# Nanobody mutations against the archaeal UPF0292 protein LFW831_02820

Target, UPF0292 protein LFW831_02820: MQDNRNNARQKGTYDVEALEELISALLEASGRGAVIIVEGRRDQESLRALGIPGPVITASHKPALALAEDLARAHREIIVLTDWDEKGEEMALQIEKHLRCSGSRGDVEIRSRLKRLVKKDIKDVESLSQYVGRMRELYGT

Starting nanobody, numbered sequentially along the chain: QVQLQESGGGLVQPGGSLRLSCAASGSVSSIDLMGWYRQPPGKQREWVATIWISGKAKYADSVKGRFAISRDNAKNTVYLQMNDLKPEDTAVYYCNAQIDDIISWGQGTQVTVSS

Predicted starting complex, target first:
């Protein structure tokens, strides 16, 4: 079939579906009581706008080791969702490393999968809710 | 540090009602959100409802229209009014609270819906 004029529409639809699956994964984990770690308050507000109901804490005012040790003692399920820029990547690596050293585990897979979908267009979690809204409007049903 | 105490659980028949309370004490000057979760027998804990300091509330689809969350800021207490209870609502109900980056959980209160 040579109708390539629909390829952009079909690619956008697949991107929205993949994005919705990841948002659903965040919602499900949060619904189990998972703690989501973000960098700042505006990131937290973005997740609230997406409907995340559970604890979302900020990491930017505390050393990664201290944060990881506190989380490992108090919580069974931890999701690391720092920004996709260089600072956020380093923060995610350090938090996950320190969680492992404390006998715990941080989920970085949702962050990694989101990065592959959105980093071309946005670099921070603060922008995620508006980005999802735009993608839904352009390509969703 | 914040301490949470749930109360109001018990045994109730299908179609009945219960009101759960969760009182926060300690350093409670600025609780960002409070929420209710439940853990049914043999299942993972699941979210029920959340209320923010603004008074905005959200609910899991399974309880919308039957449950109502509210808070009394003067008493630092959150309530869960549960109406039209079903056997599937049987669970240990937990409250939590978030203040900045501190999250506290209550010990849980049993709700059993059975004839």

All structures here are computed rather than measured, so read every effect on binding as a prediction.

## CDR3 and the target surface around Pro55

What happens when the starting nanobody takes two CDR3 mutations, Gln98Gly and Ile103Val?

Prediction: The variant is expected to be a much weaker binder. Originally, Gln98 rests against target Pro55 and hydrogen-bonds to the backbone of Val56, while Ile103 touches target Val35, Pro55 and His75. The variant cannot be placed reliably on the target. Both mutations remove side-chain atoms, and this pair alone cannot show which matters. The starting design remains the incumbent, the best so far, on which each variant is built.

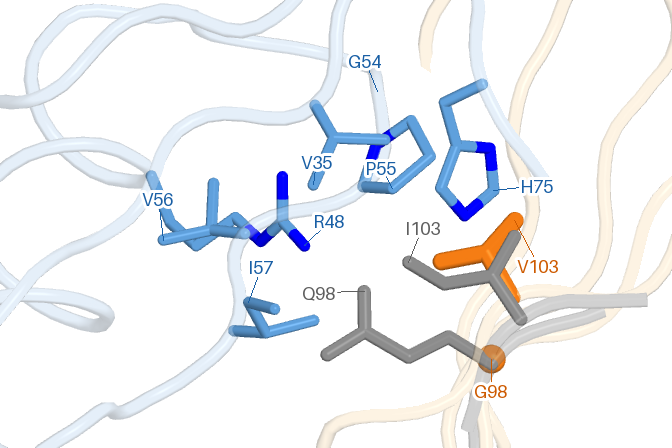
Gln98Gly and Ile103Val laid onto the earlier pose, with old side chains gray, new ones orange, and target residues including Val35, Pro55, Val56 and His75 blue. In every panel, a dashed line is a polar contact in that particular model; the description keeps to bonds found in a majority of the models.

How does Ile103Met affect binding?

Prediction: It brings a large predicted loss. Isoleucine fits against target Val35, Pro55 and His75, whereas the methionine variant has no dependable bound structure. Both side chains are hydrophobic, so the site may depend on shape, preferring a compact branch to a long, flexible chain.

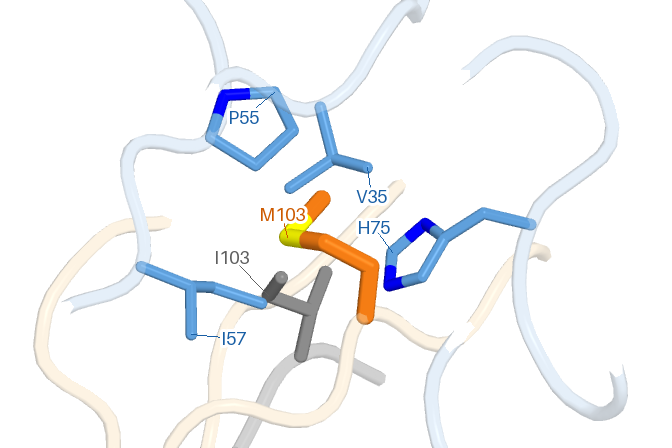
Ile103Met beside target Val35, Pro55, Ile57 and His75.

What does an aromatic ring do at the same position, in Ile103Tyr?

Prediction: This mutation is expected to reduce affinity sharply. Isoleucine's contacts again give way to an uncertain placement. Tyrosine is probably too bulky for the space between target Val35, Pro55 and His75.

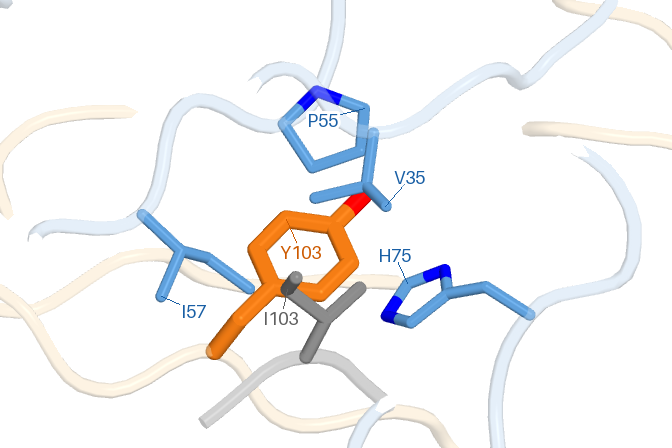
Ile103Tyr with target Val35, Pro55, Ile57 and His75.

How does the nanobody fare with Gln98Ile?

Prediction: A much weaker binder is expected. Isoleucine could in principle lie against target Pro55, but it lacks the amide with which glutamine bonds to the Val56 backbone. Losing that bond is a plausible cause, although the modelled complex is too uncertain to confirm it.

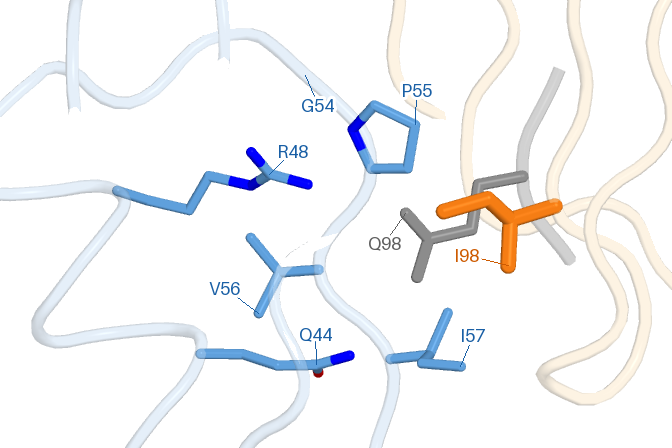
Gln98Ile near target Arg48, Pro55, Val56 and Ile57.

What follows from combining Gln98Leu with Asp100Tyr?

Prediction: The pair gives a large predicted loss. Leucine cannot reproduce glutamine's hydrogen bond to target Val56, and tyrosine adds a large ring where Asp100 only grazed target Ile57. No reliable binding arrangement emerges. The result fits a need for glutamine at 98, but either mutation could be responsible.

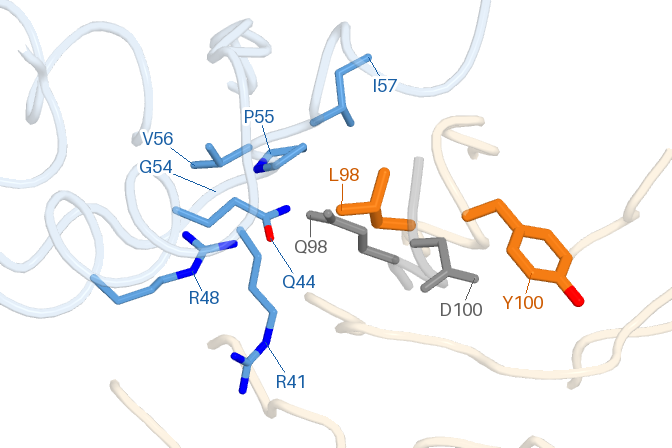
Gln98Leu and Asp100Tyr with target residues including Pro55, Val56 and Ile57.

What does Ile103Val do on its own?

Prediction: It is expected to enhance affinity, and this variant becomes the incumbent. Valine keeps the contacts with target Pro55 and His75 and, in this model, touches Ile57 in place of Val35. It retains isoleucine's branch next to the backbone with one carbon fewer, which may let CDR3 settle more comfortably. This also points to Gln98Gly as the damaging mutation in the first variant.

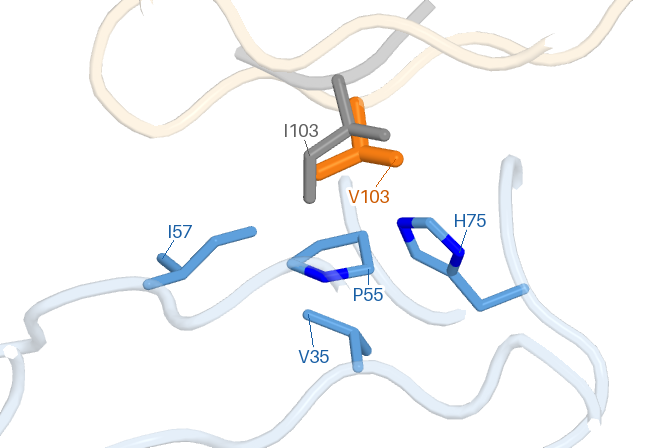
Ile103Val among target Val35, Pro55, Ile57 and His75.

## Binder positions 50 and 103, facing the target's prolines

What is the effect of removing a CDR2 side chain with Thr50Gly?

Prediction: Expected affinity is essentially unchanged. Thr50 hydrogen-bonds to the backbone of target Pro53, while glycine makes no lasting contact. The bond apparently adds little, perhaps because water can satisfy the same groups. The incumbent keeps threonine.

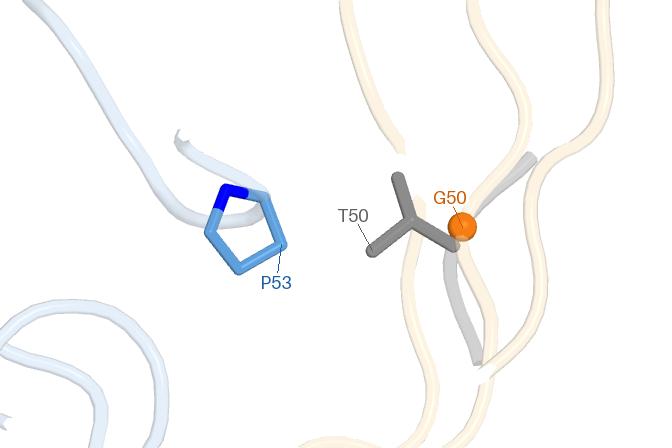
Thr50Gly next to target Pro53.

How do Thr50Asn and Val103Leu perform together?

Prediction: The variant is expected to be a far weaker binder. The incumbent's bond to target Pro53 and its packing against Pro55, Ile57 and His75 give way to an unresolved interface. Asparagine is larger than threonine, and leucine branches farther from the backbone than valine. Either could spoil the fit, and their effects cannot be separated here.

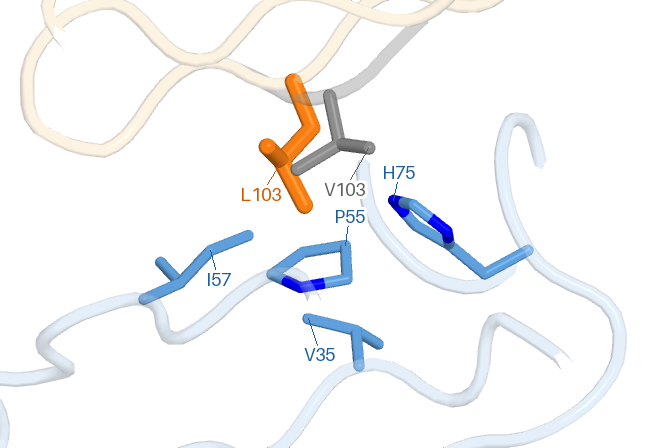
Val103Leu with target Val35, Pro55, Ile57 and His75.

What if position 103 shrinks further, through Val103Ala?

Prediction: The predicted loss is large. Valine reaches target Pro55, Ile57 and His75, but with alanine the nanobody finds no convincing position. A lone methyl group probably leaves this patch underfilled, so the benefit of trimming isoleucine does not extend to trimming valine.

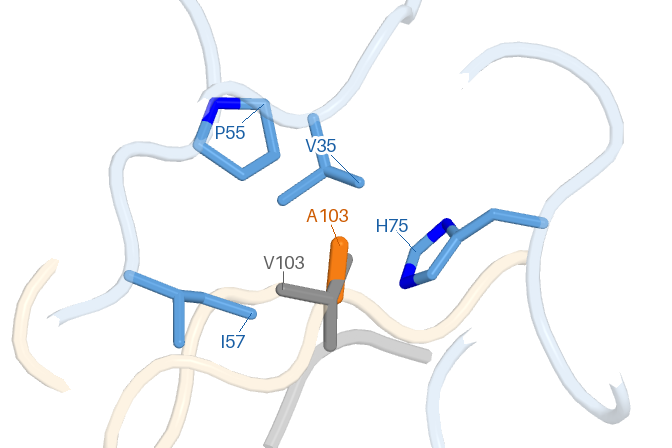
Val103Ala laid onto the earlier pose, with target Val35, Pro55, Ile57 and His75.

How does CDR2 respond to Thr50Phe?

Prediction: The mutation is expected to reduce affinity greatly. Phenylalanine cannot make threonine's bond to target Pro53, and the bound structure becomes uncertain. Since glycine gives up the same bond without evident cost, crowding by the ring is the likelier explanation.

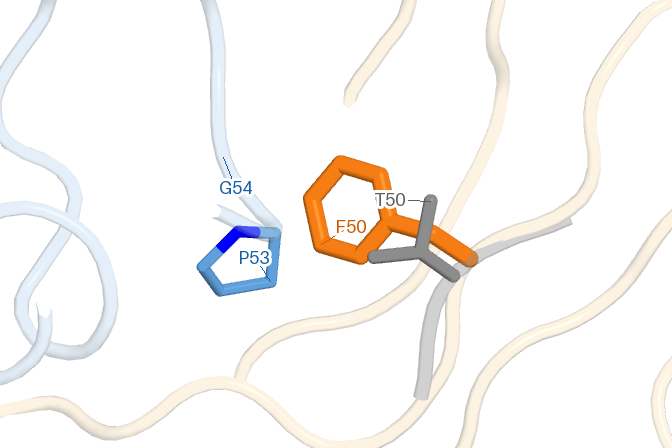
Thr50Phe beside target Pro53 and Gly54.

## CDR3 near target Ile57 and Thr58

What comes of pairing Ile99Glu with Asp101Ile?

Prediction: The result is a predicted gain, and both mutations join Val103 in the incumbent. Before the change, Asp101 lies against target Ile57 and Thr58, hydrogen-bonding to both the backbone and side chain of Thr58. Ile101 gives up those bonds, keeps Ile57 and reaches target Lys62, Leu67 and Asp70.

A hydrophobic side chain plausibly suits Ile57 and Leu67, and it avoids placing a negative charge near Asp70. Binder position 99 has no persistent target contact with either residue. The contacts therefore suggest position 101 as the source of the gain, but no variant isolates it.

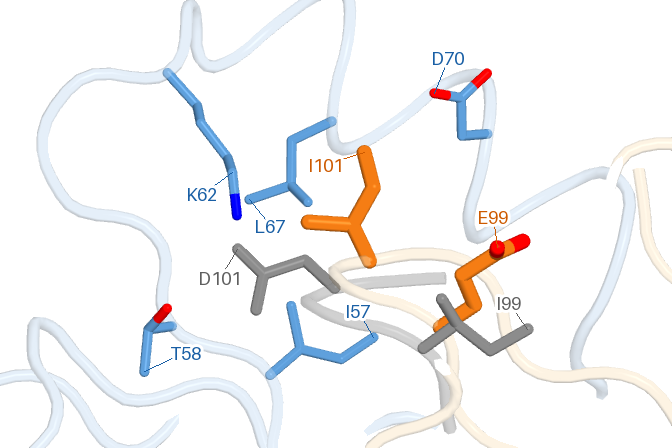
Ile99Glu and Asp101Ile with target Ile57, Thr58, Lys62, Leu67 and Asp70.

## CDR1 and CDR2 near target Arg48

What does Leu33Phe do in CDR1?

Prediction: A far weaker binder is expected. Leu33 only brushes target Arg48, Gly54 and Pro55, whereas phenylalanine presses against Gly54 and Pro55. Closer contact does not itself explain the loss. The ring may crowd a target loop that neighbouring binder residues also need to reach.

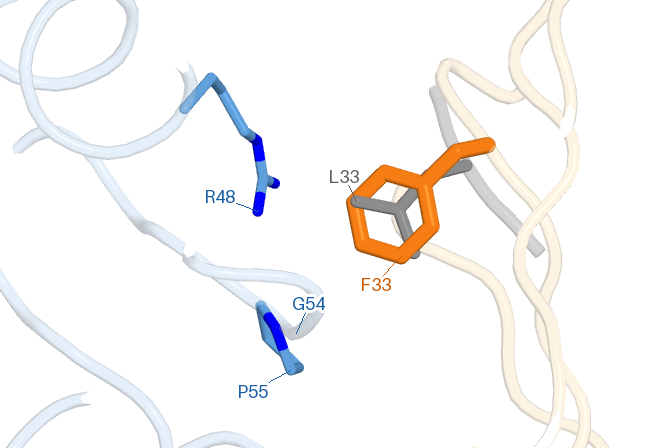
Leu33Phe facing target Arg48, Gly54 and Pro55.

How does exchanging one CDR2 aromatic for another, Trp52Phe, affect binding?

Prediction: This variant is expected to be a stronger binder and becomes the incumbent. Both rings lie against target Arg48, so the contacts do not reveal the reason. Aromatic faces generally pair well with arginine's flat, charged group, and the smaller ring may do so while being easier to accommodate.

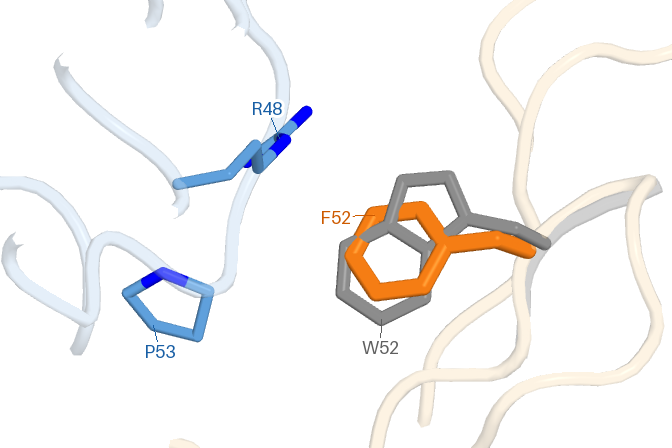
Trp52Phe with target Arg48 and Pro53.

## The CDR3 contact patch and surrounding loop positions

What happens with a polar side chain at 103, in Val103Gln?

Prediction: Affinity is expected to fall steeply. In the current incumbent, Val103 nestles against target Val35, Pro55 and His75, while the glutamine variant yields no trustworthy complex. Its extra length and the cost of burying an amide probably both suit this largely nonpolar patch poorly.

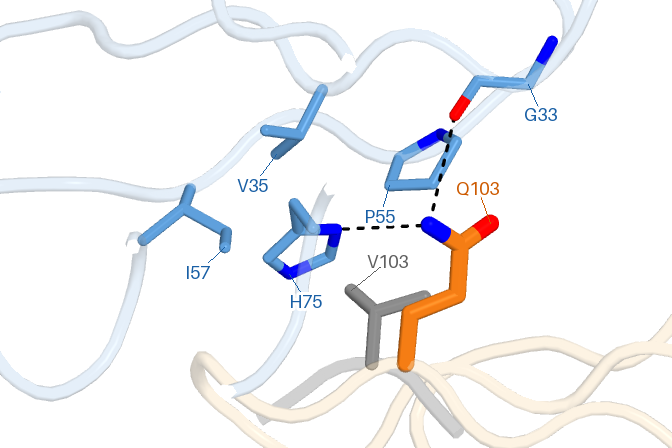
Val103Gln near target Gly33, Val35, Pro55, Ile57 and His75.

What is the effect of Ser54Asn in CDR2?

Prediction: Binding is expected to stay about the same. Neither serine nor asparagine engages the target consistently, so the new amide presumably has no partner there. Ser54 is retained.

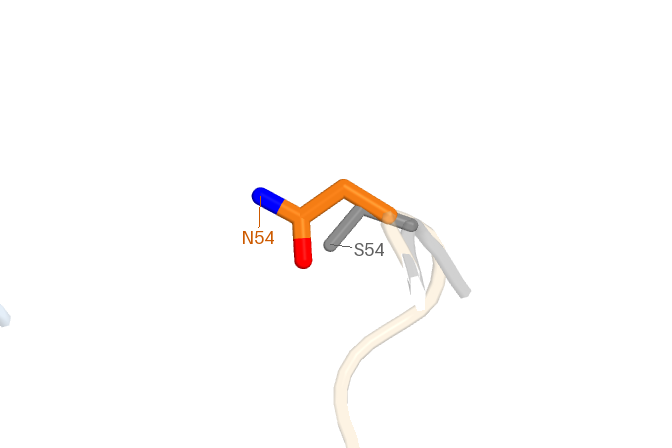
Ser54Asn, with no target residue close enough to draw.

How does Val28Ile in CDR1 compare with the incumbent?

Prediction: There is no clear predicted gain or loss. Position 28 makes no stable target contact before or after the mutation, which likely leaves the extra carbon nothing to act on. Val28 stays.

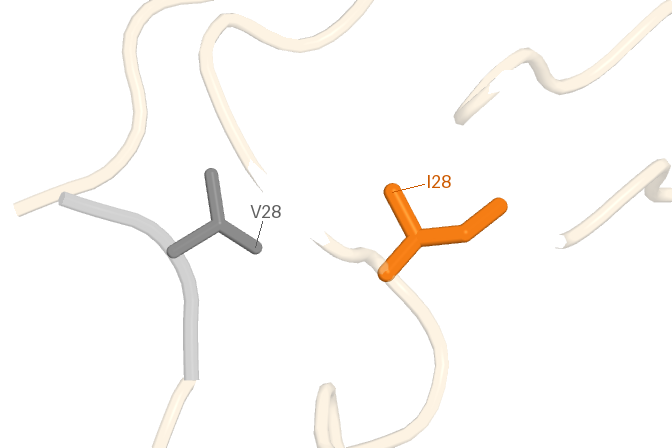
Val28Ile, with the old binder laid onto the new pose and no target residue near enough to show.

What results from introducing Ile101His and Val103Ser together?

Prediction: The pair is expected to reduce affinity. Ile101 touches target Ile57, Lys62, Leu67 and Asp70, of which histidine keeps only Lys62. Ser103 stays against target Pro55 and hydrogen-bonds to His75, but loses valine's contact with Val35.

Nearby contacts shift as well. Binder Gln98 gains a hydrogen bond to target Arg48 and contact with Val56. Binder Asp100 gains a backbone-to-backbone hydrogen bond with target Thr58 but loses its salt bridge to Lys62. The new bonds apparently fail to repay the lost packing and charge pairing, though neither mutation can be blamed alone. The incumbent stands.

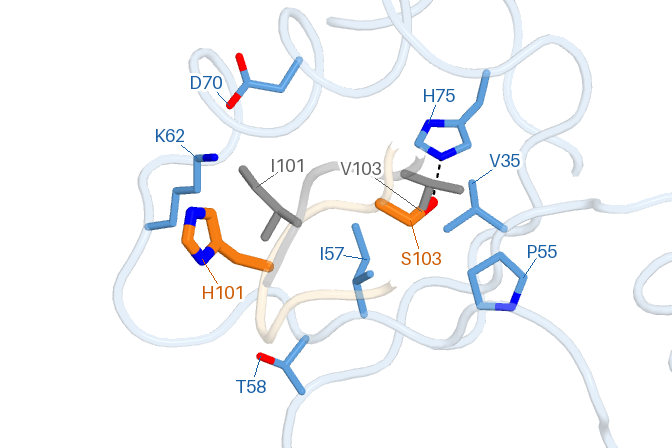
Ile101His and Val103Ser with target Val35, Pro55, Ile57, Thr58, Lys62, Asp70 and His75.

What about Ile102Leu, between those two positions?

Prediction: The variant is expected to bind about as well as the incumbent. Unlike its neighbours, residue 102 holds no sustained contact with the target in either form, so it probably points away. The mutation is not carried forward.

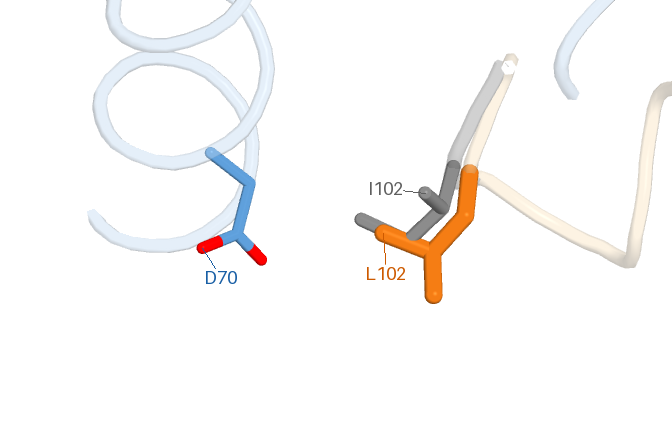
Ile102Leu with target Asp70.

## The interface as a whole

The best design carries Trp52Phe, Ile99Glu, Asp101Ile and Ile103Val. It is expected to be a much stronger binder than the starting nanobody, and its interface is modelled with confidence.

Final sequence: QVQLQESGGGLVQPGGSLRLSCAASGSVSSIDLMGWYRQPPGKQREWVATIFISGKAKYADSVKGRFAISRDNAKNTVYLQMNDLKPEDTAVYYCNAQEDIIVSWGQGTQVTVSS

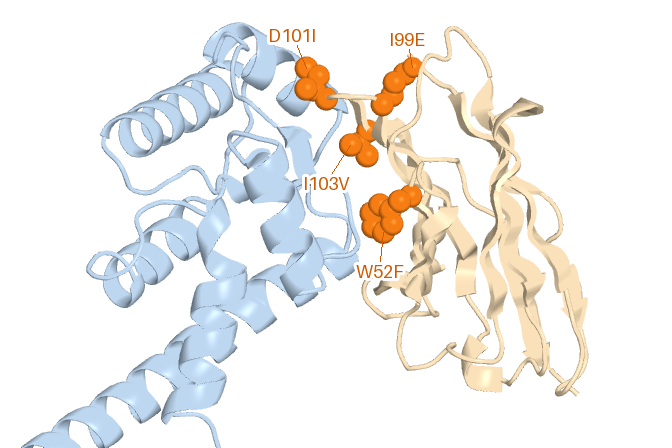
The final complex, with the target pale blue, the binder pale orange and side chains that differ from the start as orange spheres.

The predictions favor a closely fitted CDR3. Position 103 does best with valine against target Val35, Pro55 and His75. Isoleucine is workable there, but methionine, tyrosine, glutamine and alanine each bring large predicted losses. Position 98 favors glutamine, probably for its bond to the target's Val56 backbone. Isoleucine at 101, introduced together with Glu99, reaches target Ile57 and Leu67, while binder Asp100 pairs with target Lys62.

Outside CDR3, the models favor phenylalanine at 52 against target Arg48 and a small residue at 50. Framework residues Tyr37, Gln44, Arg45, Trp47 and Trp105 meet the target from Gly31 to Gly33, although no variant probes their importance. Conservative mutations at binder positions 28, 54 and 102 make little predicted difference.

The predictions argue against phenylalanine at 33 or 50, against giving up the amide at 98, and against trading the compact hydrophobic pair at 101 and 103 for polar side chains, even when that adds hydrogen bonds.